The target is gelsolin from Schistosoma, an actin-binding protein, and the sequence here may cover just one domain. The site spans several strands and neighbouring loops, and the binder is a nanobody of 115 residues.

Target sequence: MSFNIFHHQSQTLAGGCASGFNHVKPNEYRPRLLLFHSVDRKNMELIEVPFSRRSLDSTDVFILDMGTEAYQWNGRGCTKEEKFKASQFLQQLESDRNGRCKTEVTDEDGSEEHKKFISLLPDVAIEKKVEQKIGKKVIYRVSDESGKMEISLVCENALPKASLTENDVYLIDSGQSLFVYIGVKCSRREKLDALSHAHDYLQKTDHPFAPITVVSNNRKSKELDKLLE

Starting nanobody: EVQLVESGGGLVQTGDSLRLSCAASGSTKDIYAMAWFRQAPGKQRELVARVLRSGIALYADFAKVRFTISRDTAKQTVYLQMSSLRPEDTAVYYCAVTTPEGRYWGQGTQVTVSS

Predicted starting complex, target first:
């Protein structure tokens, strides 16, 4: 998937955040099978798994993405939260593809819809070890210093504490969690819009369900403190 | 709550193999995943591999060729088979499980690989 949520105001960094709408991967024409895996009671992650019926598990929710068609499959024992998050993801796929993606939802219940879903997956042994994707560490600056809101890349592959100034808002992505750092001197508009920017950013990453923690002078995070260099 | 007991660490030579084991006990019916992490001196703890409830195993790039994770669901035990060990694999290896309440950690087992 290529994503480019900061077209205008970050054009010196135009490739750094989102290059093309593909997309690091979503508009490639290969089918993919996605697992919605729970991290805890409230949080989950999205994992691409081997394209095979043998990847399916009754306790989880899966999405089969064929490009112009996408299917949600609810395992018999999945949770309501998993179903809900998966349906939000399907809506986002349709929206990102300008309505050119037909979506369907089915349950593991022996229905014709269930059988159709299964028939789209080969029944082959899972032989290849799956690589755990490690999200990149990045810091973005959110600032209206120029007179309009701009979001620009500050750092990749590291989280240096010195990159954070008190005048702005920063989006600090550890690859697993997003922190919204609100500088004590940031503008009111930057402060008010910070969470919206955080959500918009995450939707365009490979970890759209990462937890968001707001950090400020009055609201500190031990987790962030351990991550900053 | 989940308790984790690790075993199998030790001192070995370059090229050797080791098998780490970790048994989970307590409230184990809702384990979402079991994993191995490692922490070398002066470095941050990093994922080695994890195995999901479905049996799908995910590996860090450095572990993909030489290490194999597996799970015995009946015993709620996770294993890490390490082969072709190198000095840079020297670390404390930690077992972890993911549950609805969050992640639980073992106390770690030392693996030392000498030249």
């Amino acid at each position: 998937m290529s994503f480019n949520i900061f077209h205008h105001q970050s054009q010196t960094l135009a490739g750094g955040c989102a290059s093309g709408f593909n997309h690091v991967k979503p508009n490639e024409y290969r089918p993919r099978l996605l697992l919605f895996h729970s991290v805890d009671r409230k949080n989950m992650e999205l994992i691409e798994v081997p394209f095979s019926r043998r990847s399916l598990d009754s306790t989880d929710v899966f999405i089969l993405d064929m490009g112009t068609e996408a299917y949600q499959w609810n395992g018999r024992g999945c949770t309501k939260e998993e179903k809900f998050k998966a349906s939000q993801f399907l809506q986002q796929l349709e929206s990102d593809r300008n309505g050119r993606c037909k979506t369907e939802v089915t349950d593991e219940d022996g229905s014709e819809e269930h059988k159709k879903f299964i028939s789209l997956l080969p029944d082959v042994a899972i032989e290849k070890k799956v690589e755990q994707k490690i999200g990149k560490k990045v810091i973005y600056r959110v600032s209206d210093e120029s007179g309009k809101m701009e979001i620009s890349l500050v750092c990749e592959n590291a989280l240096p504490k010195a990159s954070l100034t008190e005048n702005d808002v920063y989006l600090i992505d550890s690859g697993q969690s997003l922190f919204v750092y609100i500088g004590v001197k940031c503008s009111r508009r930057e402060k008010l819009d910070a969470l919206s920017h955080a959500h918009d950013y995450l939707q365009k990453t490979d970890h759209p369900f990462a937890p968001i923690t707001v950090v400020s002078n009055n609201r500190k995070s031990k987790e962030l403190d351990k991550l900053l260099e | 709550e989940v308790q984790l007991v690790e075993s199998g660490g030790g001192l070995v030579q370059t090229g050797d193999s080791l098998r780490l084991s970790c048994a989970a006990s307590g409230s184990t019916k809702d384990i979402y995943a079991m994993a191995w992490f490692r922490q070398a001196p002066g470095k941050q703890r990093e994922l080695v591999a994890r195995v999901l409830r479905s049996g799908i195993a995910l590996y860090a790039d450095f572990a993909k060729v030489r290490f194999t994770i597996s799970r015995d669901t009946a015993k709620q035990t996770v294993y890490l088979q390490m082969s072709s060990l190198r000095p840079e694999d020297t670390a404390v290896y930690y077992c972890a499980v993911t549950t609805p309440e969050g992640r639980y950690w073992g106390q770690g087992t030392q693996v030392t690989v000498s030249s």

Numbering runs sequentially along each chain, with no antibody scheme. At the start, the binder's CDR1 and CDR3 meet target S38 to R41, while CDR2 reaches target E45, D57 and T59 and pairs with the backbone of V130 and Q132. Every structure and every change in binding below is computed rather than measured.

## Candidate 1: Y32→E

Is Y32→E, in CDR1, a neutral change as far as binding goes?

Result: No, it is predicted to be very detrimental, and the starting design stays the running best.

Binder Y32 rests against target S38, V39 and D40. With glutamate, no reliable pose emerges. Losing the ring while bringing an acid near D40 is a plausible cause.

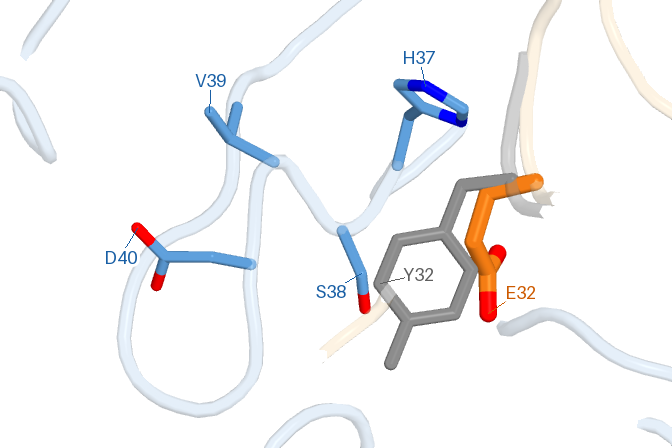
Y32→E is laid onto the earlier pose near target S38, V39 and D40, with the old side chain gray, the new one orange and target residues blue. Here and below, any dashes link polar atoms that lie close in one sampled model; the text goes by what most predictions agree on, which may be fewer bonds.

## Candidate 2: T98→S

What happens to binding when the binder carries T98→S in CDR3?

Result: Predicted binding improves, and this becomes the running best.

Threonine sits against target V39, whereas serine only grazes it. Dropping a methyl while keeping the hydroxyl may let the loop settle, though the contacts alone do not explain the gain.

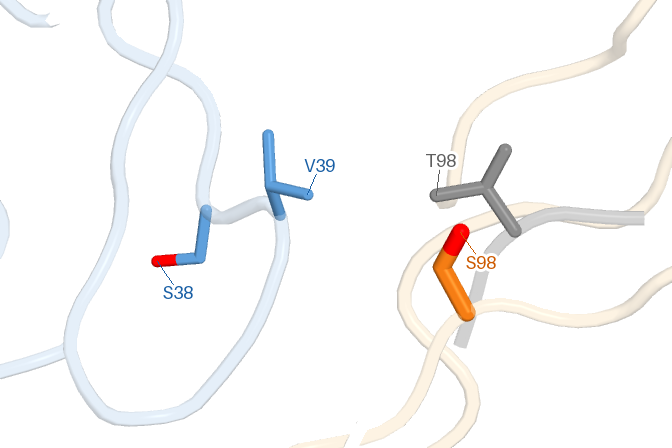
T98→S is shown beside target S38 and V39.

## Candidate 3: P100→D

What does P100→D, in CDR3, do to affinity?

Result: It lowers predicted affinity sharply and is set aside.

Binder P100 lies against target R41, and their backbones share a hydrogen bond. The variant cannot be placed with confidence. Proline's rigidity may hold the loop in the shape this pose needs.

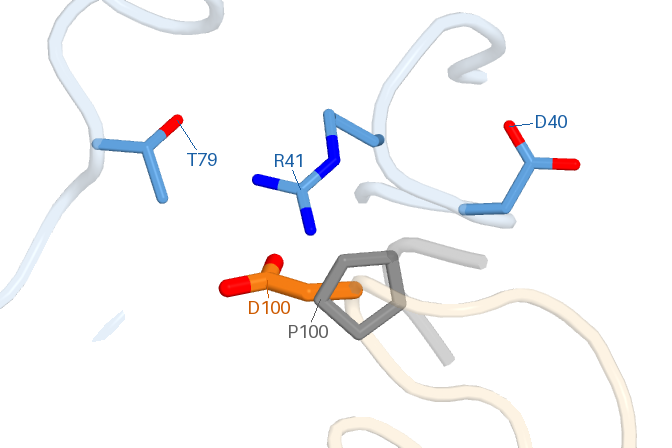
P100→D is shown with target D40, R41 and T79.

## Candidate 4: S54→V

Does S54→V, in CDR2, bring stronger binding than that of the running best?

Result: No, modelled binding weakens greatly, so serine stays.

Binder S54 touches target D57, and valine leaves the pose uncertain. A small polar side chain probably suits that acidic neighbour better than a branched, oily one.

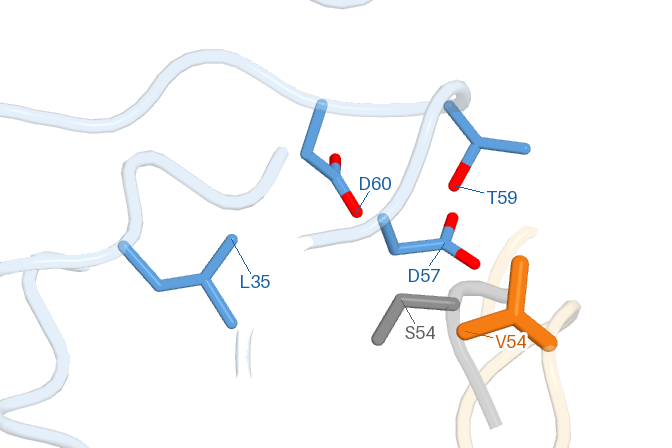
S54→V is laid onto the earlier pose near target L35, D57, T59 and D60.

## Candidate 5: E101→S

Does E101→S, in CDR3, help or harm binding?

Result: Neither, really, in the prediction. The running best keeps E101.

The salt bridge to target R41 disappears, and serine finds no lasting partner. Elsewhere, binder I56 gains contact with target K128 and V130, while binder F67 loses a backbone hydrogen bond to target K129. Either the bridge is worth little or these changes offset it.

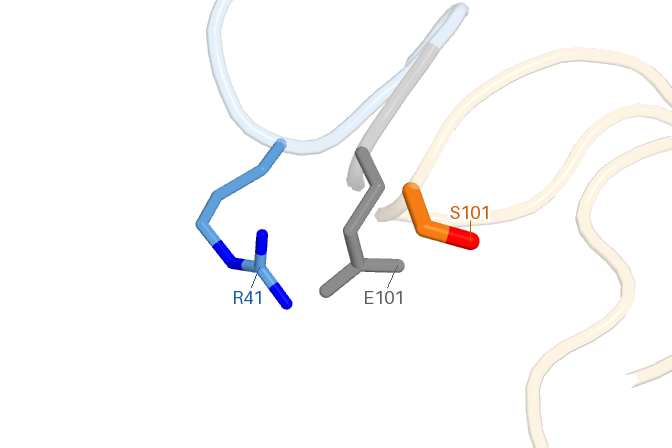
E101→S is shown beside target R41.

## Candidate 6: R50→D

Is R50→D, in CDR2, a neutral substitution?

Result: No, it is computed to be highly detrimental, and arginine stays.

Binder R50 forms a salt bridge with target E45 and a hydrogen bond to Q132. Aspartate makes neither, and touches target F209 in a different pose. A short acid is presumably repelled where the long cation was attracted.

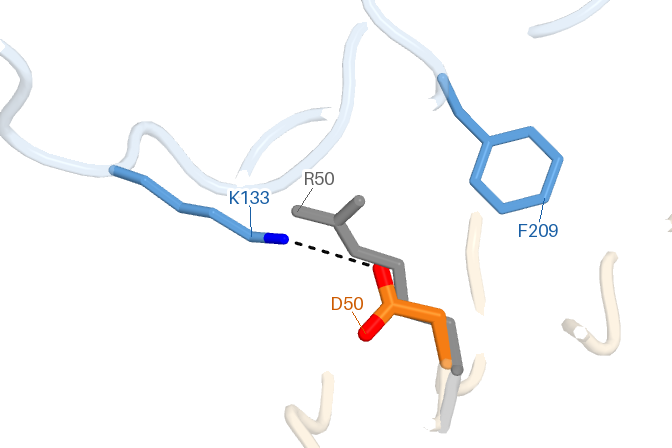
R50→D is shown near target K133 and F209, with the old binder laid onto the new pose.

## Candidate 7: Y32→K/P100→D

What happens to binding when the binder carries Y32→K/P100→D?

Result: Binding is expected to improve, and both substitutions join the running best.

The pose shifts. Where tyrosine lay along target S38 to D40, binder K32 forms salt bridges with target D60 and E82, touches T59 and hydrogen-bonds to its backbone. Binder D100 gives up proline's contacts with target R41 and meets T79, close to the like charge of E82.

In CDR2, R53 gains a salt bridge with target D57 as S54 leaves that residue. Binder R50 gains contact with target I47, and binder L52 moves from target H37 to L35.

Because P100→D alone fares so badly, lysine evidently rescues it, probably by reaching the acidic patch. Whether D100 adds anything is unknown, since Y32→K is not tried alone.

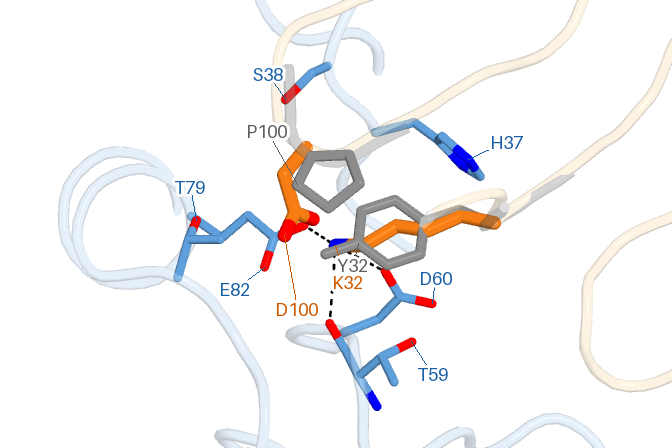
Y32→K/P100→D is shown near target T59, D60, T79 and E82, with the old binder laid onto the new pose.

## Candidate 8: Y59→H/R103→V

What does Y59→H/R103→V do to affinity?

Result: It lowers computed affinity steeply, and neither substitution is kept.

In CDR2, Y59 leans on target K129 and pairs with the backbone of V130 and Q132. In CDR3, R103 pairs with the backbone of target V39 and forms a salt bridge with E45. The variant has no dependable pose. The smaller ring, the lost charge or both could be responsible.

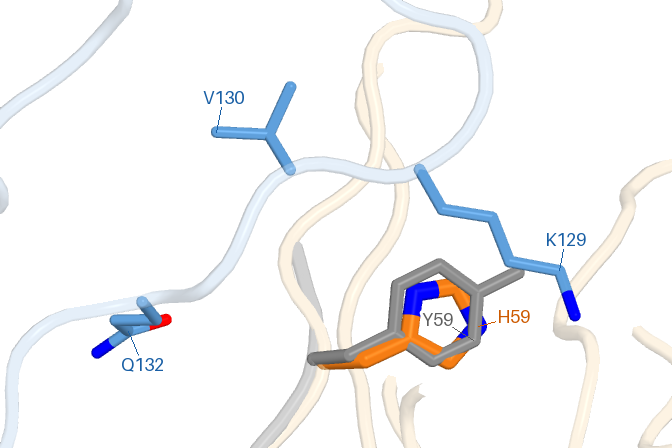
Y59→H is laid onto the earlier pose beside target K129, V130 and Q132.

## Candidate 9: K32→H

Does K32→H bring stronger binding than that of the running best?

Result: No, predicted binding weakens greatly, so lysine stays.

Histidine merely brushes target S38, losing the links to T59, D60 and E82. The pose shifts, and the contacts recently gained by binder R50, L52 and R53 vanish. Histidine is shorter and mostly uncharged, which suggests that this position needs both reach and positive charge.

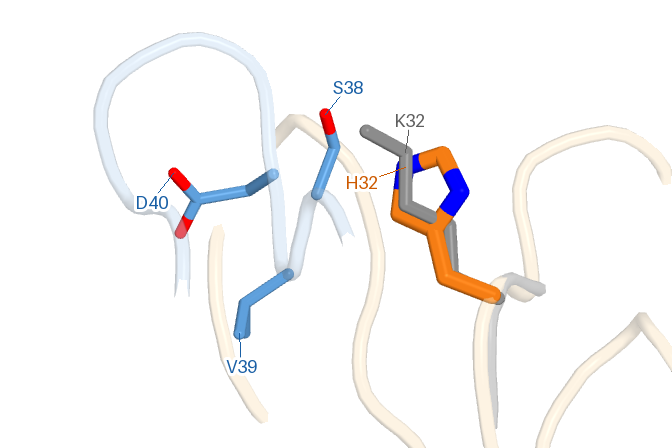
K32→H is shown near target S38, V39 and D40, with the old binder laid onto the new pose.

## Candidate 10: A57→L

Does A57→L, in CDR2, help or harm binding?

Result: It helps predicted binding and is carried into the running best.

Alanine and leucine make the same backbone hydrogen bond with target V130. Elsewhere, binder K64 and T68 lose packing against target E131 and K129, respectively. These contacts do not account for the improvement.

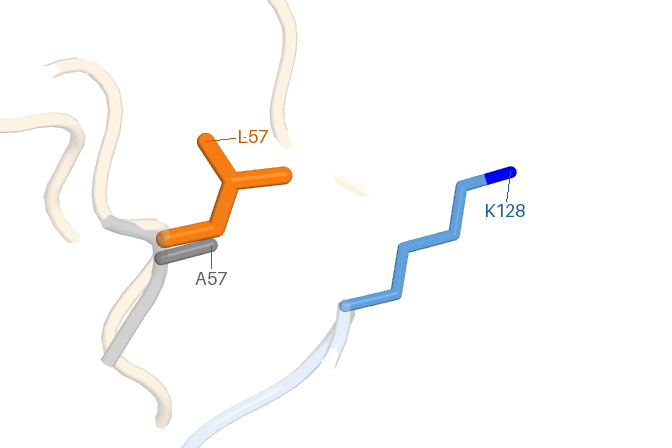
A57→L is shown beside target K128.

## Candidate 11: R53→G/T99→N

Is R53→G/T99→N neutral for binding?

Result: No, it is modelled as very detrimental, and both are dropped.

In CDR2, R53 lies against target D57 and T59 and forms a salt bridge with the former, while T99 in CDR3 hardly reaches target S38. No convincing pose remains. Arginine has more contacts to lose, making it the likelier cause, but the two effects cannot be separated.

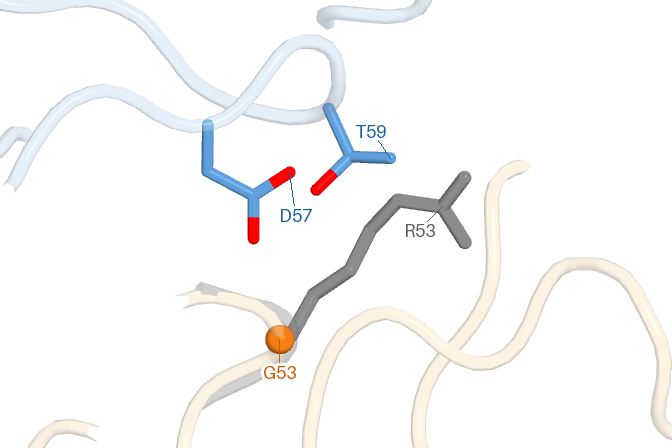
R53→G is shown with target D57 and T59.

## Candidate 12: I56→T

What happens to binding with I56→T in CDR2?

Result: Predicted binding deteriorates, and isoleucine stays.

Binder I56 nestles among target P50, S55 and I126, of which threonine keeps only P50. Binder S54 picks up target S55, but framework Q44 loses its hold on target S174 and Q176. This largely nonpolar patch seems to prefer the larger hydrophobic side chain.

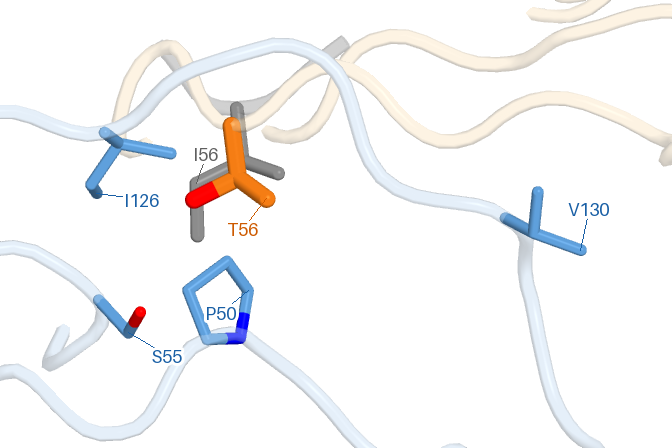
I56→T is shown with target P50, S55, I126 and V130.

## Candidate 13: L58→S

What does L58→S, in CDR2, do to affinity?

Result: It lowers expected affinity greatly, so leucine stays.

Leucine covers target V130 and Q132, while serine reaches only Q132. Binder Q44 and R45 also lose contacts around target S174 and Q176. Binder L57 gains a backbone bond with target K128, and binder K64 a salt bridge with target E131, but these apparently cannot replace the lost packing.

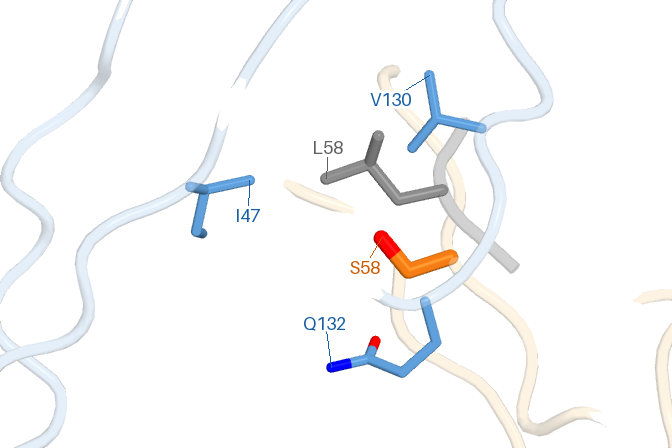
L58→S is shown with target I47, V130 and Q132.

## Candidate 14: Y59→I

Does Y59→I bring stronger binding than that of the running best?

Result: No, computed binding is far weaker, and tyrosine stays.

Isoleucine keeps the contact with target K129 and the backbone bonds to V130 and Q132, so the local contacts do not explain the loss. Further off, binder K32 and L57 gain contacts while Q44, R50 and L52 lose some. A side chain branched close to the backbone may seat CDR2 less well than the aromatic ring.

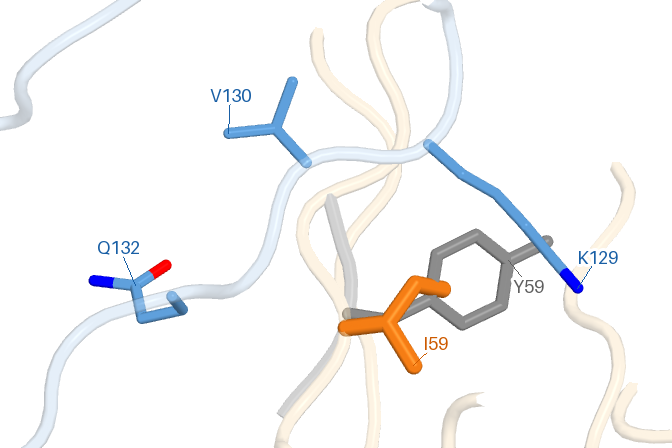
Y59→I is shown beside target K129, V130 and Q132.

## Candidate 15: L58→P

Does L58→P help or harm binding?

Result: It harms predicted binding severely and is not kept.

In place of leucine's fit against target V130 and Q132, there is no trustworthy pose. Proline probably both reduces the packing and distorts the stretch where binder L57 and Y59 pair with the target's backbone.

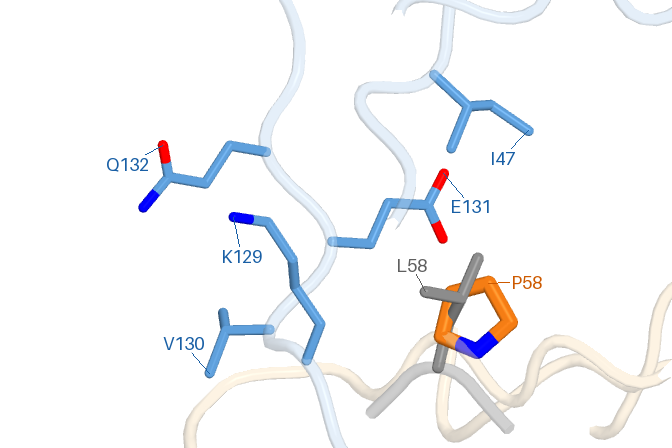
L58→P is shown with target I47 and K129 to Q132.

## Candidate 16: R103→I

Is R103→I, in CDR3, a neutral change?

Result: No, it is predicted to be strongly detrimental, and arginine stays.

Isoleucine touches target V39 and D40 but loses the salt bridge to E45 and the backbone bond with V39. Binder Q44 also loses contacts with target S174 and Q176, while binder L57, L58 and K64 gain others. Nonpolar contact seems a poor exchange for charge pairing here.

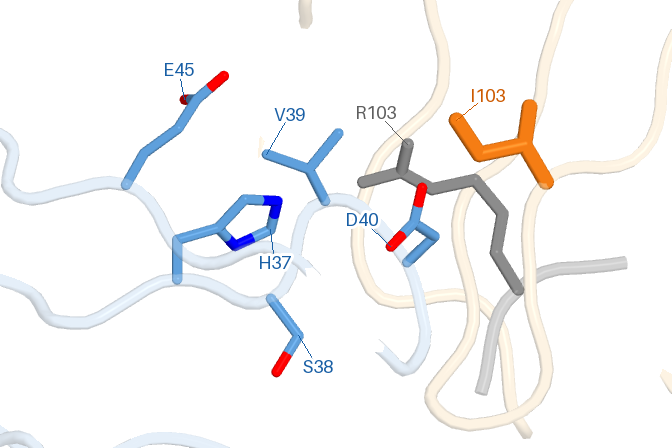
R103→I is shown with target V39, D40 and E45.

## The best design

The overall best is candidate 10, carrying Y32→K/A57→L/T98→S/P100→D. It is predicted to bind far better than the start, with a confidently modelled interface.

Final sequence: EVQLVESGGGLVQTGDSLRLSCAASGSTKDIKAMAWFRQAPGKQRELVARVLRSGILLYADFAKVRFTISRDTAKQTVYLQMSSLRPEDTAVYYCAVSTDEGRYWGQGTQVTVSS

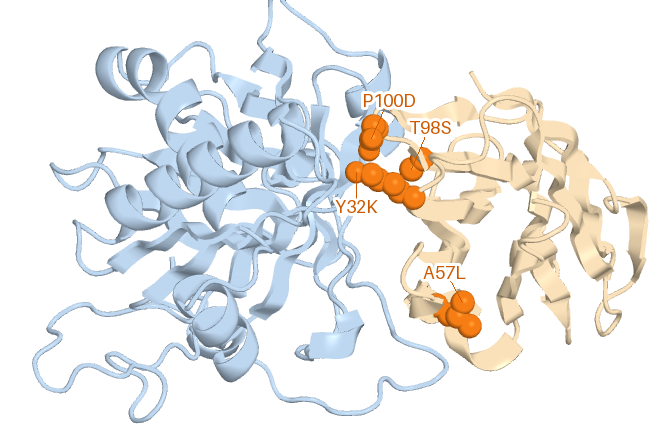
The whole final complex is shown with the target pale blue, the binder pale orange and the side chains of Y32→K/A57→L/T98→S/P100→D as orange spheres.

## What this target wants

The predictions favor long, positive side chains facing the target's acids: binder K32 at target D60 and E82, binder R50 and R103 at target E45, and probably binder R53 at target D57.

They also favor a CDR2 that pairs with the backbone of target V130 and Q132, with hydrophobic bulk at binder positions 56 and 58 and tyrosine at 59. Leucine is preferred to alanine at 57, for unclear reasons. Serine suits binder positions 54 and 98, the latter hydrogen-bonding to target H37 in the final pose, while binder E101 appears dispensable in the earlier pose.

The changes to avoid, by these predictions, are acids at binder positions 32 or 50, loss of positive charge at 32 or 103, valine at 54, small polar residues at 56 or 58, proline at 58, isoleucine at 59, and D100 without K32.